Engineer: The target is a DUF1572 family protein: MKYITSQYQKYLESLKKEISLYQNENDLWKLTGDLKNSPGNLALHLCGNLKHNIGSVIGKNGYVRDRDLEFSAKGISKAEILEDIESTTNVVIPILDSLTDDDLIEPFPEASHGEDQAIYDALVRLALHLGYHVGQINYHRRILFAD

The starting minibinder is: SKLSDEEALELFEKLMELFGDGDEPDVKELKAVYEEANKLGFSDENFDKLMLELFGEIMEMDSEDDIIAFIRKFHN

Backbone model:
Amino acid sequence: MKYITSQYQKYLESLKKEISLYQNENDLWKLTGDLKNSPGNLALHLCGNLKHNIGSVIGKNGYVRDRDLEFSAKGISKAEILEDIESTTNVVIPILDSLTDDDLIEPFPEASHGEDQAIYDALVRLALHLGYHVGQINYHRRILFAD
Amino acid sequence: SKLSDEEALELFEKLMELFGDGDEPDVKELKAVYEEANKLGFSDENFDKLMLELFGEIMEMDSEDDIIAFIRKFHN
């Protein structure tokens, strides 16, 4: 469990860092290259995704997700996005730290796409999703890759 | 290792396809990727570690050789 928590913390810190590096806040809402979603929308999406799946589904904290708003929102300040990332980190990490090995083999309470998973497997899937989108935000910010 | 360069790169491409037009990877698609990895000789345990470390490493990879080395790191 320590290994999984450390990866989540690493990716959430990377997300916060990537967003903070945008000097012009309007760039958070721009599409560049082949990306279909702006960094602002991706950050909101990651926060909603993790608060839902880890906060509400695993932790039972009552968070109610609005997935449509994650992708339709525009013009939220950089400071507000960074606060959302911090809030998400403060939800996710304590819940992950509280999980025992016995918890990890229990079924994930929500049957996503009609498939059942153990909690451990869902955490791997969610971490992969988080890391992927952090990579997309990094790519958007850099624009061009090294040769 | 019995994993060829081509097999490593093909597996990496299949991993990236999980995120094609979709936002979250489908559980069925993820299970299919695990089955492909098992056919190539990966244990589920080692492939879980690969998946967890993938995007932390990918941001620092500069070449196909880096990708191949990363994939092979988790191959039995």

Analyst: Every structure and every effect on binding here is a computational prediction, not a measurement.

Engineer: If E53R/L54V goes into the binder, is the complex more or less stable?

Analyst: Less stable, by prediction, so the starting design stays. In binder helix 3, Glu53 hydrogen-bonds to the target's Tyr3, while Leu54 only grazes the target's Tyr11 and Leu128. The variant cannot be placed reliably, so its contacts offer no explanation.

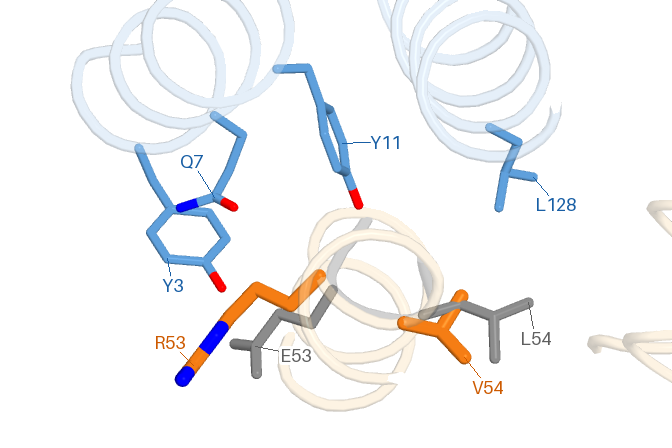
E53R/L54V near target Tyr3, Gln7, Tyr11 and Leu128, with old side chains gray, new ones orange and target residues blue. Here and below, any dashes link polar atoms that lie close in one sampled model; some don't hold up in repeat predictions, and the text doesn't count them.

Engineer: Should G22Y/D48S bind worse than the starting design?

Analyst: No, it is predicted to bind better, and both changes carry forward. The binder's loop residue Gly22 has no lasting contact, whereas Tyr22 rests against target Phe71 and makes backbone hydrogen bonds to target His45, His129 and His133. Binder Asp23 gives up its bonds to the first two. Binder Ser48 meets target Tyr120 as the aspartate does, so the loop is the likelier source of the gain, though neither change is tested alone.

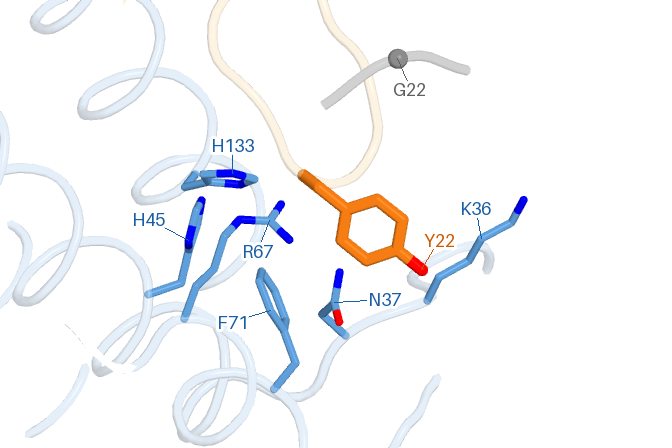
G22Y near target His45, Phe71 and His133, with the old binder laid onto the new pose.

Engineer: Does L15I/L30F sacrifice binding strength?

Analyst: No, predicted strength improves, making this the best design so far. In binder helix 2, Phe30 keeps the leucine's contact with target Arg125 and also reaches target Val124. Binder Ile15 brushes target Leu128, and binder Pro25 gains a backbone hydrogen bond to Arg125. The broad ring may cover this patch better, but either change could contribute.

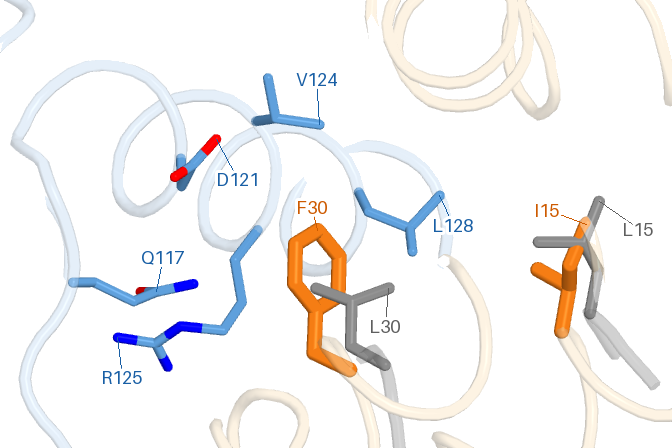
L15I/L30F near target Val124, Arg125 and Leu128.

Engineer: Should I expect F30T/M59L to leave binding intact, or change it?

Analyst: Expect a change for the worse. Binder Thr30 still meets target Arg125 but loses Val124, and binder Leu59 keeps target Asn138 but loses Gly135. Both side chains are shorter, which suggests that reach matters at one or both sites.

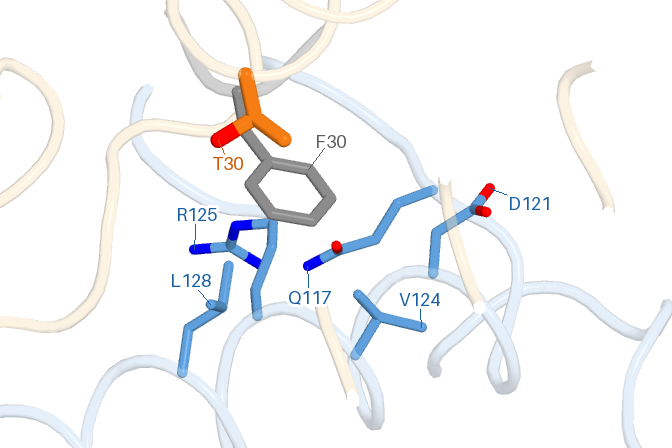
F30T near target Asp121, Val124 and Arg125.

Engineer: With F19Y/S48N, is the complex more or less stable?

Analyst: Far less stable, the prediction says. Phe19 in binder helix 1 lies against target Leu128 and Tyr132, and binder Ser48 against target Tyr120. Both replacements add bulk, but with no dependable structure for the variant, crowding is only a guess.

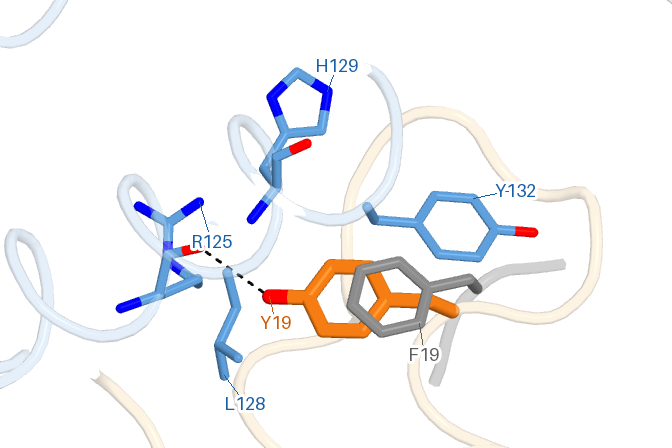
F19Y near target Leu128, His129 and Tyr132.

Engineer: Should D26N/K31R bind worse than the best design so far?

Analyst: Yes, it is predicted to. Binder Asp26 hydrogen-bonds to target His113, while neutral Asn26 merely touches it. Binder Arg31 preserves the lysine's salt bridge to target Glu115 and its bond to the backbone of target Asp116. Binder Tyr22 also loses its bond to target His133. The lost hydrogen bonds may explain the decline, without clearing either change.

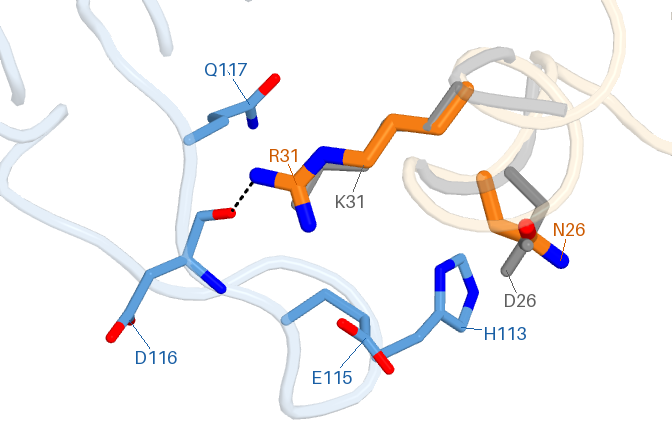
D26N/K31R near target His113, Glu115 and Asp116.

Engineer: Does F19W/F55W cost binding strength?

Analyst: Yes, the computed loss is large. Binder Trp19 keeps target Leu128 and Tyr132 and adds His129. Binder Trp55 keeps target Tyr11, Leu128, Gly131 and Tyr132, and adds a hydrogen bond to the backbone of Leu128. These contacts don't explain the loss, though the larger rings may fit with strain.

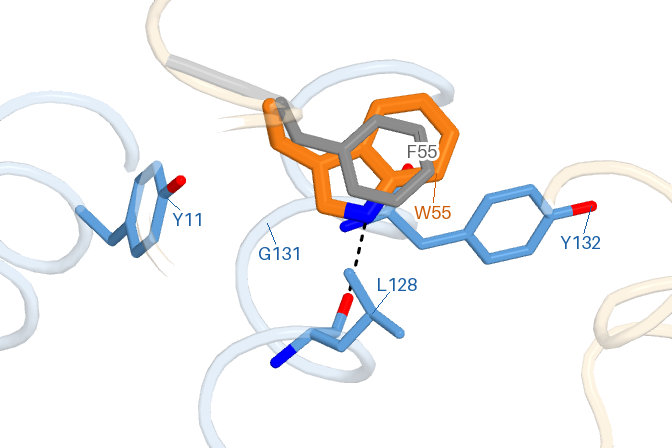
F55W near target Tyr11, Leu128, Gly131 and Tyr132.

Engineer: Does I15V/D23T/E24Y leave binding intact?

Analyst: No, predicted binding is much worse. Binder Thr23 loses the aspartate's salt bridge to target Arg67. Binder Tyr24 loses the glutamate's salt bridge to target Arg125 and hydrogen bond to target Asn49. The bonds from binder Tyr22 to the target histidines also go, and binder Val15 has no stable contact. Removing the acids that face these arginines plausibly unseats the loop.

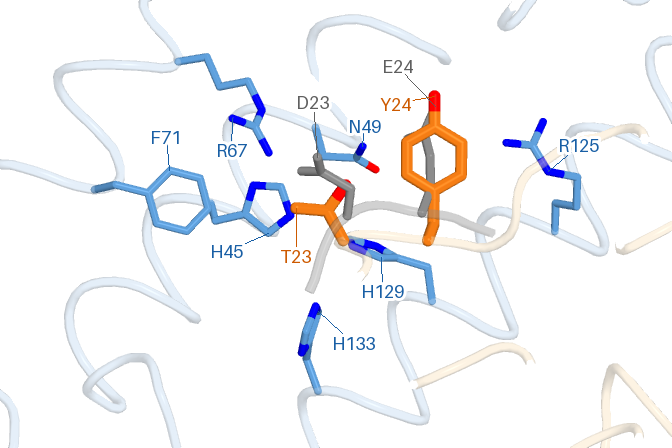
D23T/E24Y near target Asn49, Arg67, Arg125 and His129.

Engineer: Would V27L/K28H make the complex more or less stable?

Analyst: Much less stable, as modelled. Binder Val27 nestles among target Ser112, Glu115, Gln117 and Arg125, but Leu27 retains only Glu115. Binder His28 adds a hydrogen bond to that glutamate, yet binder Glu24 loses its salt bridge to Arg125. Leucine may be the wrong shape for this niche and disturb the adjoining loop.

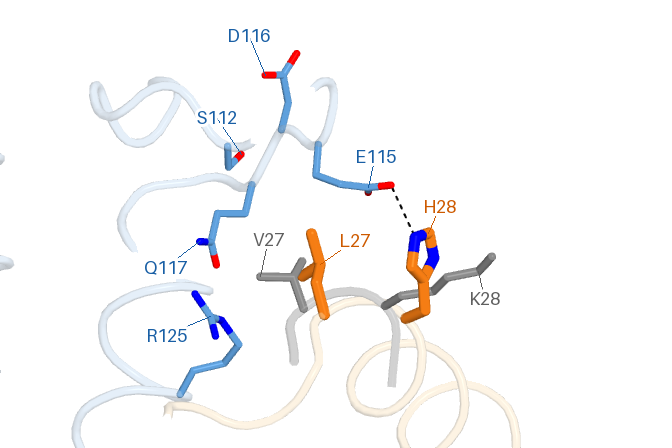
V27L/K28H near target Ser112, Glu115, Gln117 and Arg125.

Engineer: Should V27P/K31A/E53G bind worse than the best design so far?

Analyst: Yes, weaker binding is predicted. Binder Pro27 touches only target Arg125, and binder Ala31 loses the lysine's links to target Glu115 and Asp116. Binder Gly53 has no side chain to hydrogen-bond with target Tyr3. New contacts elsewhere, including binder Leu52 against target Ile4, apparently don't compensate.

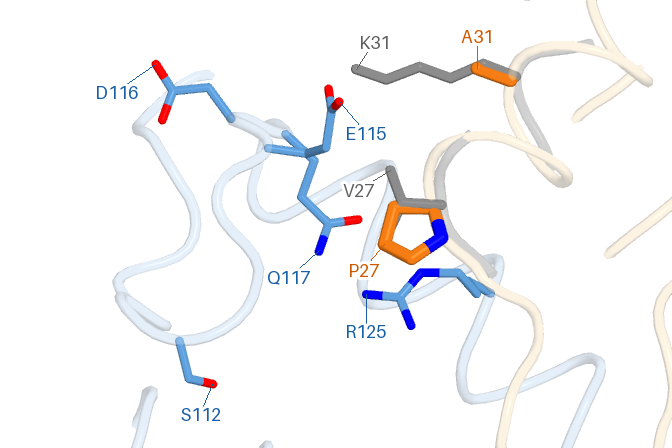
V27P/K31A near target Glu115, Asp116 and Arg125.

Engineer: Does K28R/G56P sacrifice binding strength?

Analyst: Yes, computed strength falls. Binder Arg28 lies against target Glu115 just as the lysine does. Binder Gly56 makes a backbone hydrogen bond to target Tyr11, whereas Pro56 only rests against it. Proline lacks a backbone NH and tends to distort helices, so it is the likelier cause.

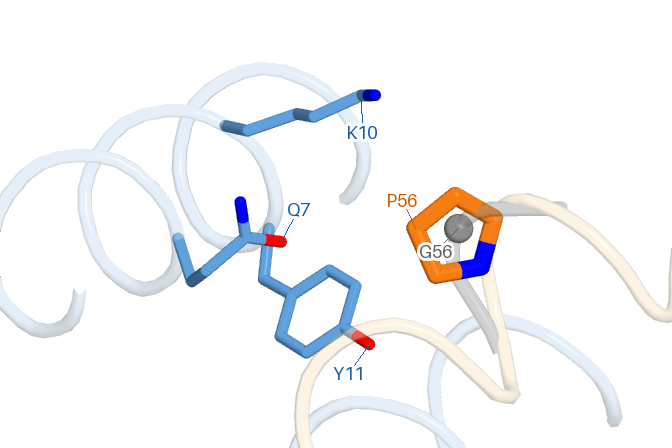
G56P near target Gln7, Lys10 and Tyr11.

Engineer: Should I expect I15A/E24T to alter binding?

Analyst: Yes, expect it to get far worse. Binder Thr24 still hydrogen-bonds to target Asn49, but loses the salt bridge to target Arg125 and the contact with target Leu126. Binder Ala15 gives up a light touch on target Leu128. A hydrogen bond seems not to make up for the glutamate's charge and length.

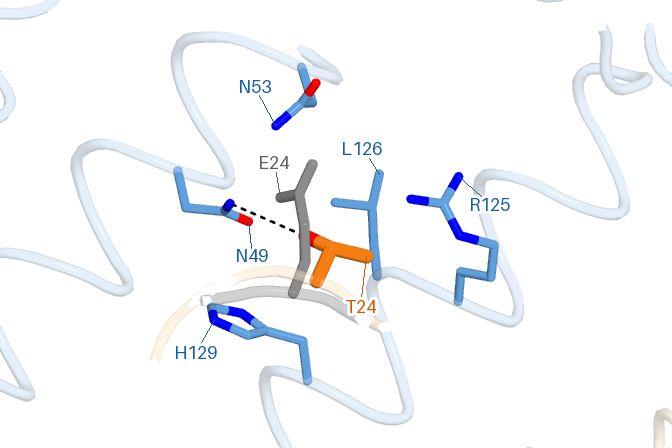
E24T near target Asn49, Arg125, Leu126 and His129.

Engineer: Is the complex more or less stable with E24Q/K28L/K49E?

Analyst: Far less stable, by prediction. Binder Gln24 is about glutamate's size and keeps the bond to target Asn49, but cannot form the salt bridge to target Arg125. Binder Leu28 and Glu49 still meet target Glu115 and Tyr3, respectively. Every replacement of binder Glu24 loses that bridge and fares badly, which points to its charge, although other changes always come along.

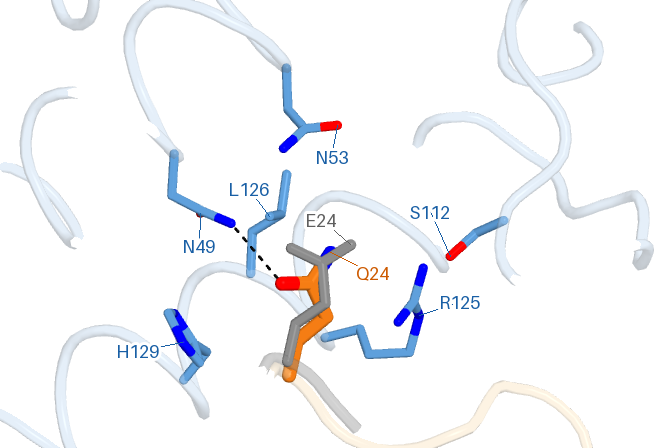
E24Q near target Asn49, Arg125 and His129.

Engineer: Should L18F/F30Y bind worse than the best design so far?

Analyst: Yes, much worse in the prediction. Binder Tyr30 keeps target Val124 and Arg125 and adds Leu128, while binder Phe18 loses a faint contact with that leucine. Farther off, binder Tyr22 loses its backbone bonds to the target histidines. The extra bulk may shift the loop, but the local contacts don't account for so large a drop.

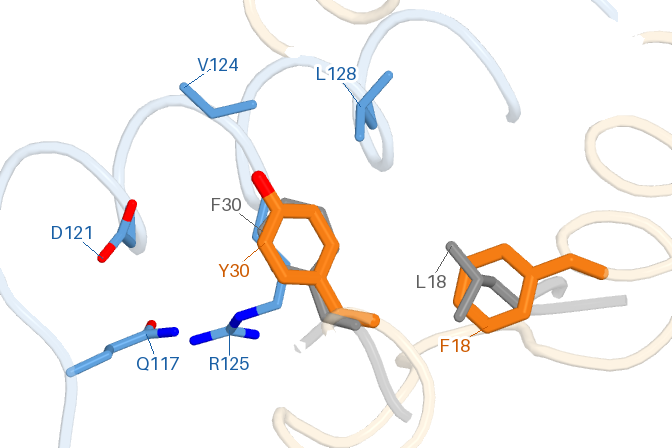
L18F/F30Y near target Val124, Arg125 and Leu128.

Engineer: Does F19A/G20E/Y34K cost binding strength?

Analyst: No, predicted strength improves, and all three changes carry forward. Binder Ala19 still meets target Leu128 and Tyr132, and binder Glu20 adds a contact with Tyr132 that glycine lacks. Where binder Tyr34 only skims target Val124, Lys34 forms a salt bridge with target Asp121. Binder Ile15 and Leu18 now settle against Leu128, perhaps because the small alanine lets helix 1 approach. No single change can take the credit.

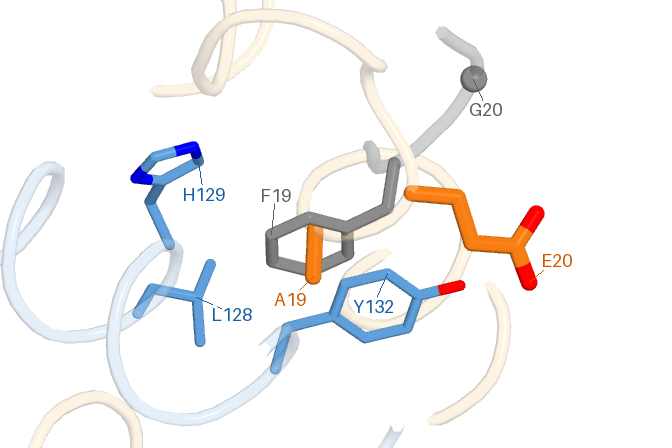
F19A/G20E near target Leu128, His129 and Tyr132.

Engineer: Does E13R/M51L leave binding intact, or change it?

Analyst: Predicted binding stays about the same, so the changes are not adopted. Binder position 13 has no regular contact with either residue in place, and binder Leu51 covers target Val124 and Leu128 as methionine does. Elsewhere, binder Ser48 gains Val124, binder Ile15 loses Leu128, and binder Glu57 loses a salt bridge to target Lys10, with little net effect.

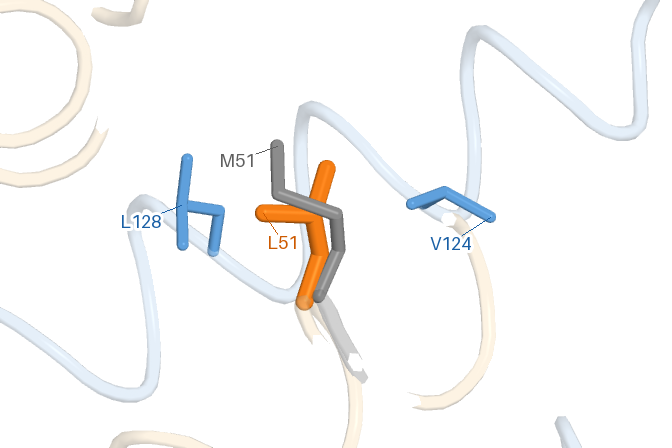
M51L near target Val124 and Leu128.

Engineer: With K14A/M51L, is the complex more or less stable?

Analyst: About equally stable, as computed, and the best design so far stands. Neither Lys14 nor Ala14 in the binder steadily engages the target, and binder Leu51 again covers target Val124 and Leu128. Together, these two trials suggest that this hydrophobic patch accepts leucine about as well as methionine.

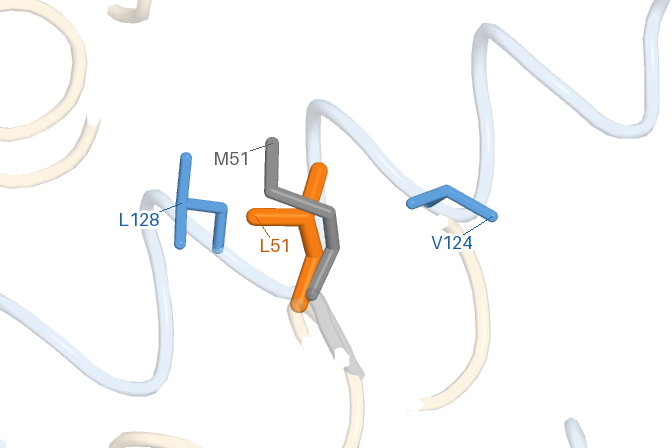
M51L beside target Val124 and Leu128.

Engineer: Which design is best overall?

Analyst: The one carrying L15I/F19A/G20E/G22Y/L30F/Y34K/D48S. It is predicted to bind far better than the start, with a confidently modelled interface: SKLSDEEALELFEKIMELAEDYDEPDVKEFKAVKEEANKLGFSDENFSKLMLELFGEIMEMDSEDDIIAFIRKFHN

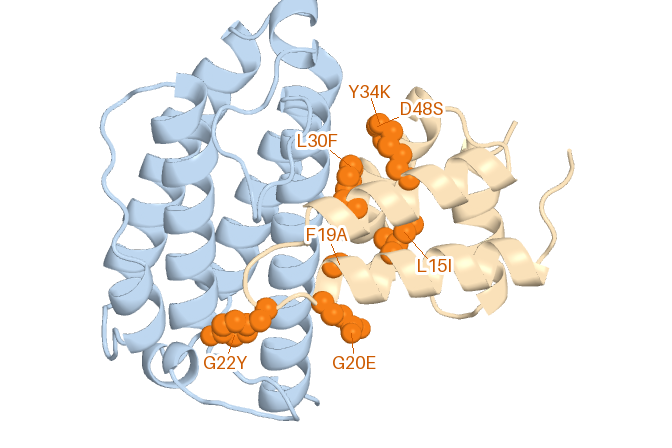
The final complex, with the target pale blue, the binder pale orange and side chains that differ from the start as orange spheres.

Engineer: What does this target want from a binder?

Analyst: The predictions favor hydrophobic side chains of the right size over target Val124, Leu128 and Tyr132. The binder supplies Ile15, Leu18, a small Ala19, Phe30, methionine or leucine at 51, Leu52 and Phe55, while its compact Val27 sits by the target loop around Glu115.

They also favor matched charges: binder Asp23 and Glu24 facing target Arg67 and Arg125, and binder Lys31 and Lys34 facing target Glu115 and Asp121. Binder Glu53 and Gly56 add hydrogen bonds to target Tyr3 and Tyr11. Binder Glu20 and Tyr22 each arrive with an improvement, though Tyr22 is no longer among the final design's steady contacts.

In the binder, the predictions argue against neutralizing the loop's acids, enlarging the rings at 19, 30 or 55, replacing Val27 with leucine or proline, and putting proline at 56. Since every trial combines changes, each of these preferences remains an inference.